Side-chain replacements in a minibinder against a DUF6933 protein

A phenylalanine in a loop, just beyond the end of a helix, marked the site studied here on a DUF6933 domain-containing protein from Alkalispirochaeta. The binder was a helical miniprotein of 63 residues. All structures and binding effects described here were computed, and none was measured.

Target sequence: MILRLTAKSLKKIRTTEIDHEENQEKEKSLNEWYVNHFTLDRKGFFIITESKSLYSKIVPSAGSSKRKAFEVMIKNAFQEIENDHDFAKDKLSEEDMLICKTNNRSILGSQTDLIRMAKGIYYCHFEDADLSKINETPMSYTGSFPNKDIMEEIRKRKCF

Starting binder sequence: SEKEIFEKAGRILKRGLNAKNEDEFIEIFLEFENYAQEHPKIIKAVYPMIMEKLKKKWEELLQ

In silico complex, binder last:
């Protein structure tokens, strides 16, 4: 599994070493996630975004000051995704993680938009500030389908 | 600030969801549309979610 961290995210976890992605199975579904960092109400958060669907998980960044602690936090976030979407097999949290740099400005731009939506959900007080709602609203940048539904469709498609 | 803009949009939404009748709802809905036009770049992040909630309330008032 490839985790692509922004420079800000790499600084937050105090790592300068990146992994080589040459040994990674590139055609596996849900195999690339972008990680960005933002602040909301003076607290730090990571947003973890699947690169094709833009499905996103937002988690507190507190306690992730080292690469190993960050990997544990990511594993826990993937376990939550697996539970929320009833993964019976191909569990994300069971894959080896490679920490790499970001390489797609369009995905980073989409993360900026998702972060603004998350801030809007929080400050507008939508449904007790439930930030998971960023995956449930149809958005024009994802072809008017919820990110959740696109992620589940990608997961179901295994043939190449 | 972006925070203050979102907070006011949320207050307008809350008033709309608590509208007692169609006339009250329409006034609040127009207030929201005017406010969204004042801050289009920021409000677009929540506009579909706010409109979905207001549409549901409008349908309830029409019953």
């Amino acid at each position: 599994m490839i985790l692509r961290l922004t420079a800000k995210s790499l600084k937050k976890i105090r790592t300068t070493e990146i992994d080589h992605e040459e040994n990674q199975e590139k055609e596996k579904s849900l195999n690339e996630w972008y990680v960005n960092h933002f602040t909301l109400d003076r607290k730090g958060f990571f947003i973890i975004t699947e690169s094709k669907s833009l499905y996103s998980k937002i988690v507190p960044s507190a306690g992730s000051s080292k690469r190993k602690a960050f990997e544990v936090m990511i594993k826990n976030a993937f376990q939550e995704i697996e539970n929320d979407h009833d993964f019976a097999k191909d569990k994300l949290s069971e894959e080896d993680m490679l920490i790499c740099k970001t390489n797609n400005r369009s995905i980073l731009g989409s993360q900026t938009d998702l972060i603004r939506m998350a801030k809007g959900i929080y400050y507008c007080h939508f449904e007790d500030a439930d930030l998971s709602k960023i995956n449930e609203t149809p958005m024009s940048y994802t072809g008017s389908f919820p990110n959740k539904d696109i992620m589940e469709e990608i997961r179901k498609r295994k043939c190449f | 600030s972006e925070k203050e803009i979102f907070e006011k949009a949320g207050r307008i939404l809350k008033r709309g969801l608590n509208a007692k009748n169609e006339d009250e709802f329409i006034e609040i809905f127009l207030e929201f549309e005017n406010y969204a036009q004042e801050h289009p770049k920021i409000i677009k992040a929540v506009y579909p979610m706010i409109m979905e909630k207001l549409k549901k309330k409008w349908e309830e008032l029409l019953q």

That phenylalanine was the target's F126, and the helix before it carried R116, K119, G120, Y123 and C124. The binder met this surface with its first and third helices. Each mutant was made from the best design so far and compared with it.

Mutant 1. Replacing E with Q at position 2 and I with M at position 50 reduced predicted binding. In the binder's first helix, E2 had formed a salt bridge with the target's R116, whereas neutral Q2 only grazed R116 and K119. In the third helix, M50 touched the target's C124 instead of F126, and the binder's V46 lost contact with both. Either the lost charge pair or the altered packing could have been responsible.

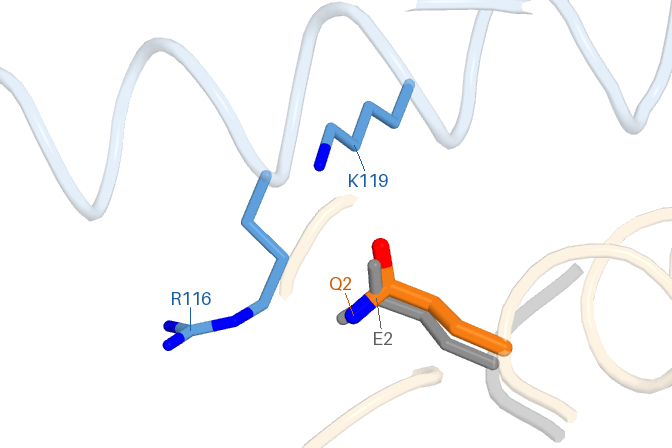
E to Q at position 2 near target R116 and K119, with the old side chain gray, the new one orange and target residues blue. Dashes in these pictures mark polar contacts in a single prediction; the text goes by what most predictions agree on, which may be fewer bonds.

Mutant 2. With F to L at position 6 and A to S at position 9, predicted binding was greatly reduced. The binder's F6 had lain across the target helix, touching R116, K119, G120, Y123 and C124, while A9 had brushed C124. The mutant could not be placed reliably on the target. Leucine may have covered too little of this patch, though the polar serine could also have contributed.

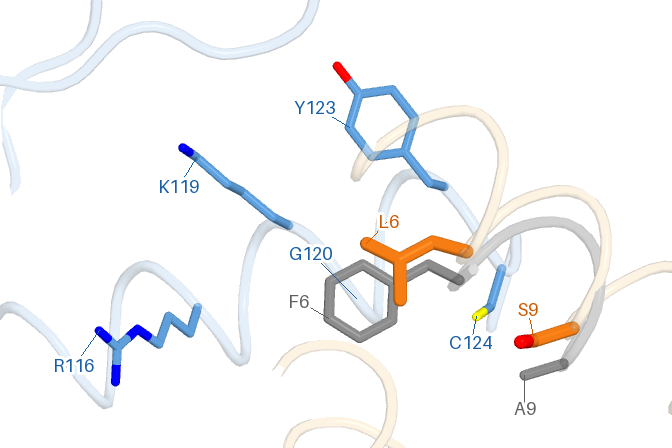
F to L at position 6 and A to S at position 9, with target R116, K119, G120, Y123 and C124.

Mutant 3. F to A at position 6, made alone, sharply reduced predicted binding. Again no dependable binding arrangement emerged. Glycine has no side chain, so the target's G120 leaves a shallow hollow among larger neighbors. A phenyl ring can fill such a space, and alanine's methyl group presumably left it empty.

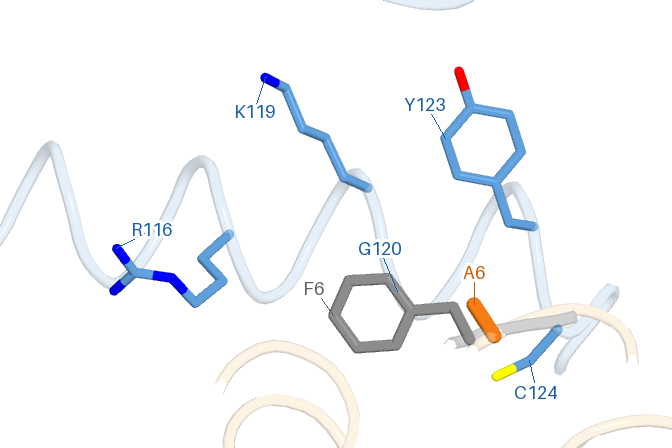
F to A at position 6, with target R116, K119, G120, Y123 and C124.

Mutant 4. The replacements F to W at position 6 and M to I at position 49 reduced predicted binding. W6 touched the same target residues as F6, and I49 kept the methionine's contacts with the target's M117, I121, F126 and T137. The contacts therefore did not explain the loss. The larger ring or the stiffer, branched isoleucine may have fitted less closely.

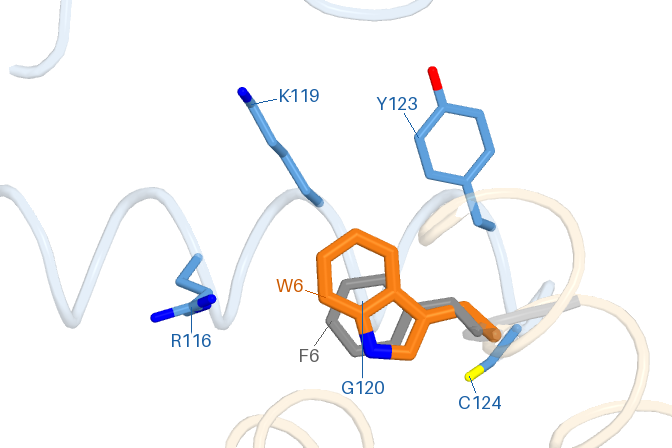
F to W at position 6, with target R116, K119, G120, Y123 and C124.

Mutant 5. Predicted binding improved with K to S at position 44 and K to R at position 53, both in the third helix. K44 had made no lasting contact, but S44 formed a hydrogen bond with the target's R116. R53, like the lysine, rested against the target's F126 and paired with E127. The gain came even though E2 lost its salt bridge to R116, and V46 and I50 loosened from F126. Exchanging a positive charge near an arginine for a hydrogen bond may have helped, but neither replacement was tested alone. Both were carried forward.

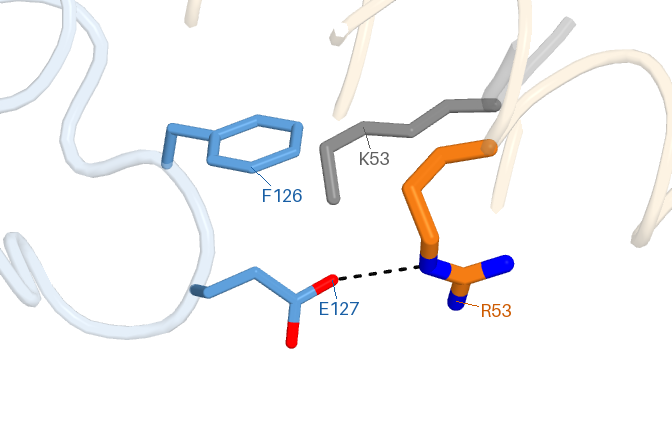
K to R at position 53, with target F126 and E127.

Mutant 6. Changing F to K at position 6 and A to W at position 45 greatly reduced predicted binding. The binder's F6 had covered the patch around the target's G120, and A45 had sat against R116. No reliable complex was modelled. Lysine put a charge in place of the ring, near the target's K119, and tryptophan may have been too bulky for the alanine's space.

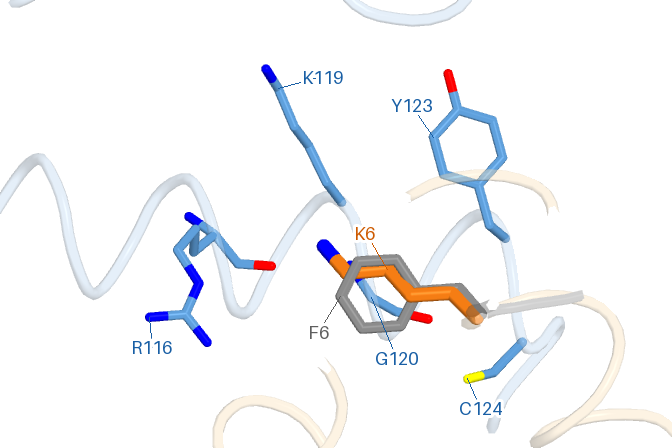
F to K at position 6, laid onto the earlier design's pose, with target R116, K119, G120, Y123 and C124.

Mutant 7. F to Y at position 6 with A to K at position 45 caused a large reduction in predicted binding. Y6 kept the ring's contacts. K45 gained a salt bridge with the target's D113 but brought its positive charge close to R116. The binder shifted, and its K3 lost a salt bridge with the target's D41. Charge repulsion or the added hydroxyl may have outweighed the new pairing.

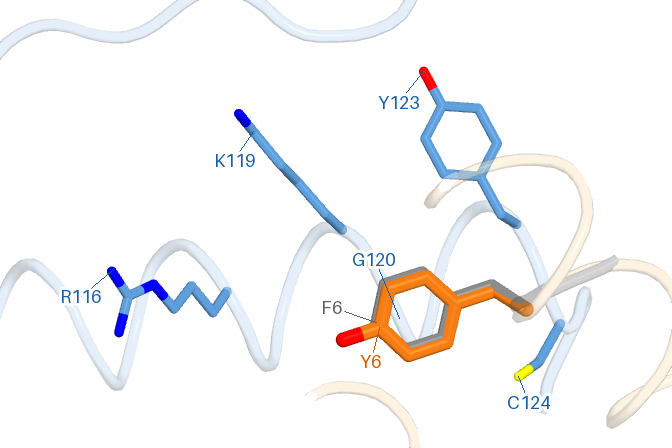
F to Y at position 6, with target R116, K119, G120, Y123 and C124.

Mutant 8. After K to R at position 3 and V to R at position 46, predicted binding was far weaker. The binder's K3 had paired with the target's D41 and leaned on Y123, while V46 had sat against G120. The mutant found no settled position. The first replacement preserved the charge, so the likelier cause was a long, charged arginine in the small space by G120.

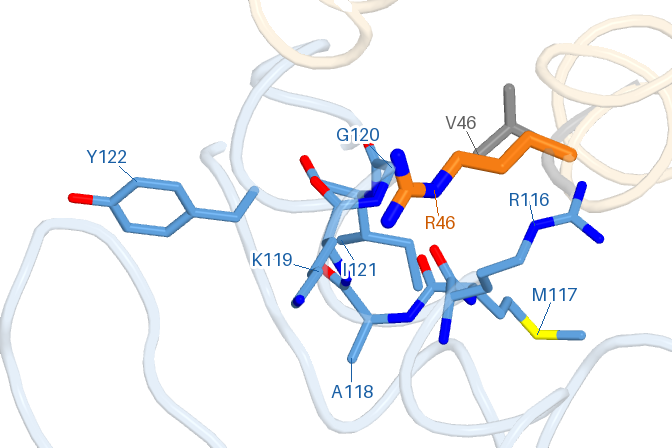
V to R at position 46, laid onto the earlier design's pose, with target R116 through Y122.

Mutant 9. S to F at position 44 and I to V at position 50 together reduced predicted binding. F44 could not form the serine's hydrogen bond with the target's R116 and only skimmed S140. I50 had lightly touched the target's C124 and F126, and the shorter valine kept just a faint contact with F126. The lost hydrogen bond was a plausible cause, as was the thinner packing.

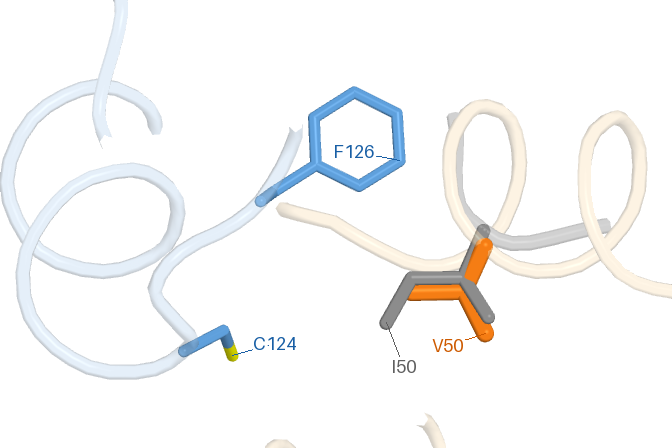
I to V at position 50, with target C124 and F126.

Mutant 10. Predicted binding was reduced by F to H at position 6 combined with E to K at position 7. The smaller, more polar histidine still touched the target's G120, Y123 and C124 but no longer reached K119. K7 lay against Y123, as the glutamate had. Elsewhere, the binder's R53 came close to the target's K133, a like charge. Poorer coverage or less favorable charges could account for the result.

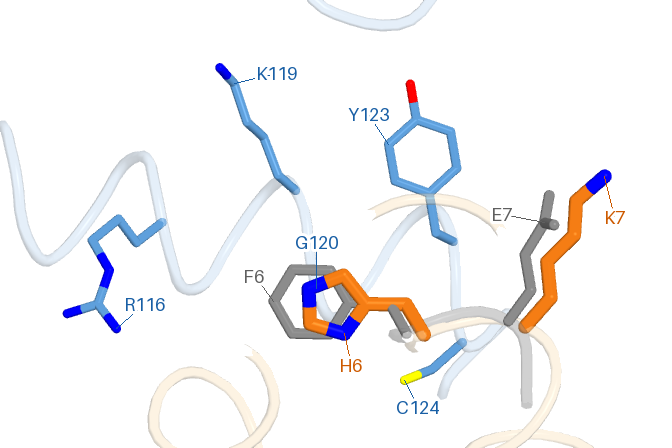
F to H at position 6 and E to K at position 7, with target R116, K119, G120, Y123 and C124.

Mutant 11. A single replacement, P to H at position 48, improved predicted binding. In the third helix, the proline had touched the target's T137, and the histidine reached P138 as well. The binder shifted: its E2 regained the salt bridge with the target's R116, F6 touched R116 again, and S44 met Y141, although R53 lost its pairing with E127. The longer reach may have helped, and so may removing a proline, which interrupts a helix's backbone hydrogen bonds. H48 was carried forward.

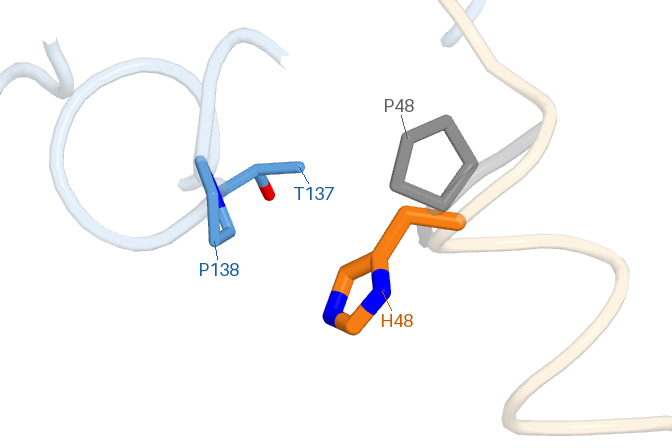
P to H at position 48, with target T137 and P138.

Mutant 12. Replacing S with K at position 44 and M with I at position 49 reduced predicted binding. S44 had touched the target's Y141, but the restored lysine found no steady partner. I49 kept the target's M117, I121 and F126 while losing T137, and the binder's V46 lost F126. A new salt bridge from the binder's R53 to the target's D128 apparently did not make up for this.

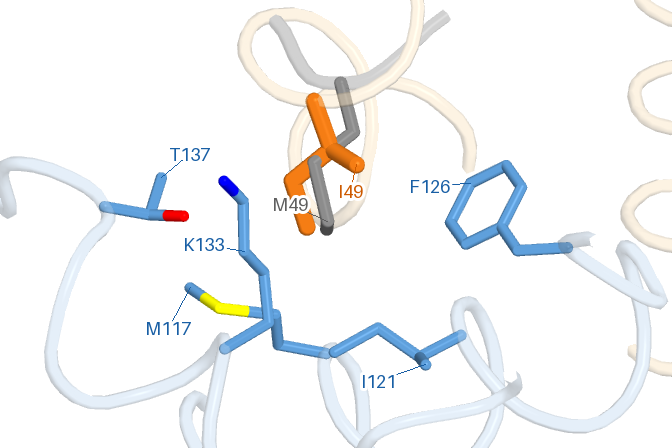
M to I at position 49, with target M117, I121, F126, K133 and T137.

Mutant 13. With R to F at position 53, predicted binding was strongly reduced. The new ring kept the contact with the target's F126 and also touched E127, while the binder's S44 left Y141. These small changes did not explain so large a loss. A positive side chain may suit the acidic E127 and D128 nearby, even without a steady salt bridge.

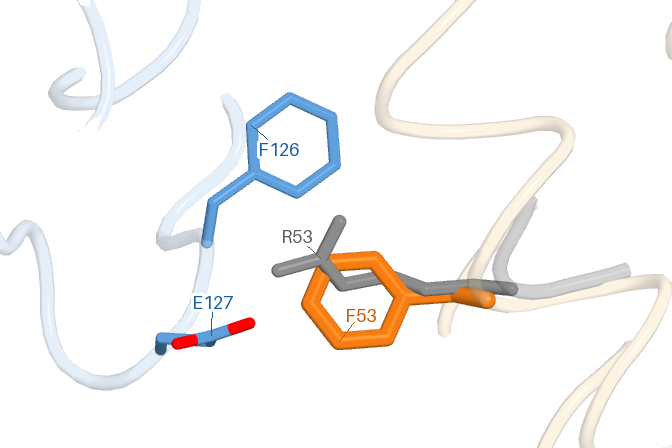
R to F at position 53, with target F126 and E127.

Mutant 14. I to R at position 50 brought a large reduction in predicted binding. The isoleucine had rested against the target's F126, and with arginine there the binder had no dependable placement. A long, charged side chain was probably hard to accommodate in this nonpolar contact.

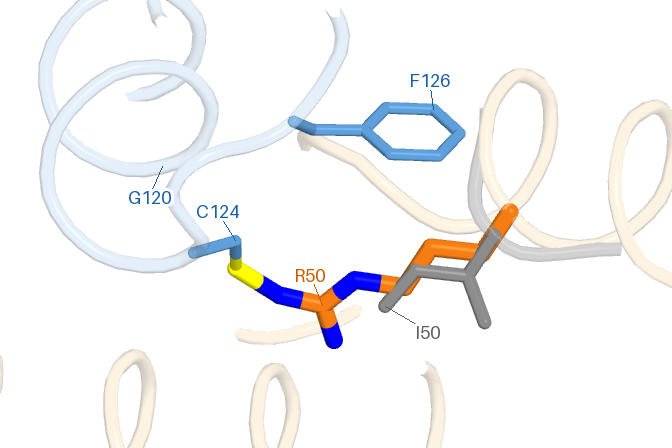
I to R at position 50, with target G120, C124 and F126.

Mutant 15. K to E at position 3 reduced predicted binding. E3 stayed against the target's Y123 and formed a hydrogen bond with it, but the lysine's salt bridge with the target's D41 was gone. The binder's S44 also lost Y141, and its M49 lost M117. Reversing the charge near an aspartate probably cost more than the hydrogen bond returned.

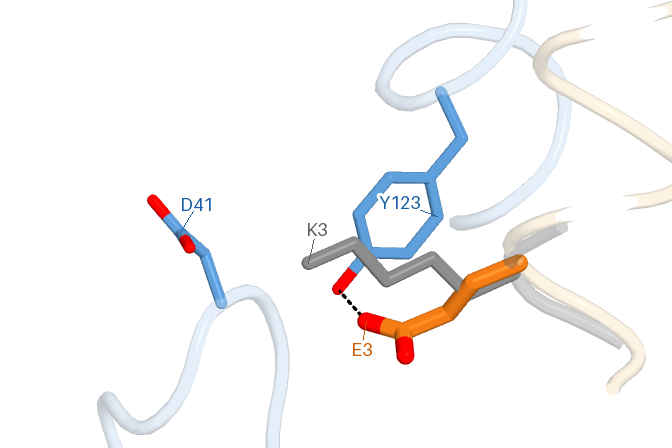
K to E at position 3, with target D41 and Y123.

Mutant 16. The pair L to F at position 13 and M to L at position 49 improved predicted binding. F13, in the first helix, kept the leucine's contact with the target's F126, now ring against ring. L49 held the target's I121 and F126 and exchanged M117 and T137 for E136. The binder's K41 gained a backbone hydrogen bond with the target's R116, and V46 reached I121. Against this, the binder's E2 lost salt bridges with R116 and K119, F6 left R116, and E52 approached the like-charged E136. Closer nonpolar packing around F126 and I121 may explain the gain, though neither replacement could be credited alone. Both were kept.

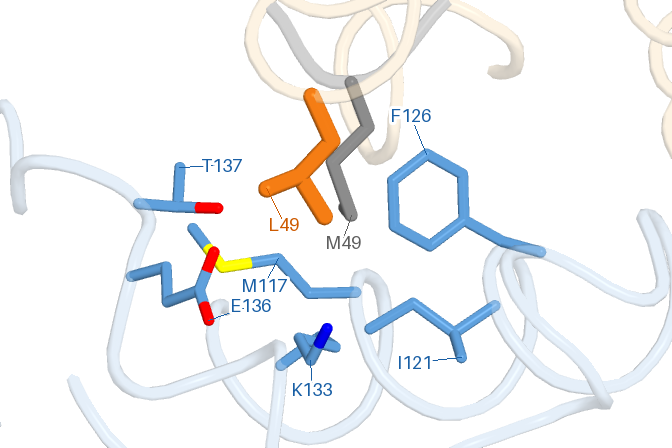
M to L at position 49, with target M117, I121, F126, K133, E136 and T137.

Mutant 16 was the best design overall, carrying F13, S44, H48, L49 and R53. Its predicted binding was greatly improved over the start, and its interface was modelled with confidence.

Final binder sequence: SEKEIFEKAGRIFKRGLNAKNEDEFIEIFLEFENYAQEHPKIISAVYHLIMERLKKKWEELLQ

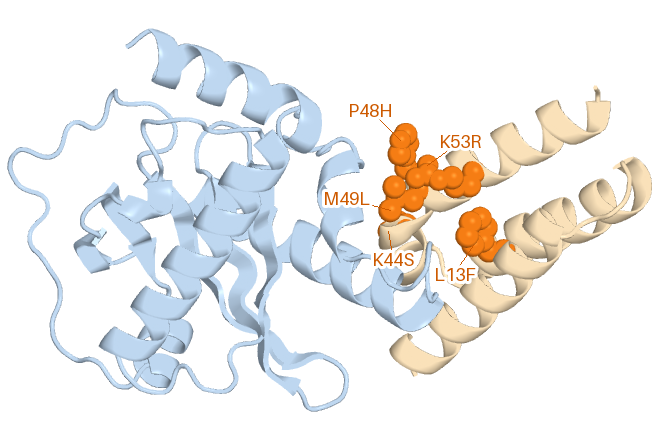
The whole final complex, with the target pale blue, the binder pale orange and side chains that differ from the start as orange spheres.

For this target, the predictions favored nonpolar coverage of two neighboring patches. Over the target's G120, Y123 and C124, they favored phenylalanine at binder position 6, with compact A45 and V46 along the same target helix. Every mutant that changed F6 fared worse, though only alanine was tested alone. Around the target's F126 and I121, they favored F13 and L49 as a pair, alongside I50.

At the edges, they favored a small polar serine at binder position 44 by the target's R116, histidine over proline at 48 by T137 and P138, lysine over glutamate at 3 by Y123 and D41, and a positive side chain at 53, which ended in salt bridges with E127 and E136. The binder's E2 salt bridge appeared dispensable. The predictions argued against shrinking position 6, putting arginine at 50 or exchanging R53 for phenylalanine. Less certainly, because they came with other replacements, they also argued against isoleucine at 49 and large or charged side chains at 45 and 46.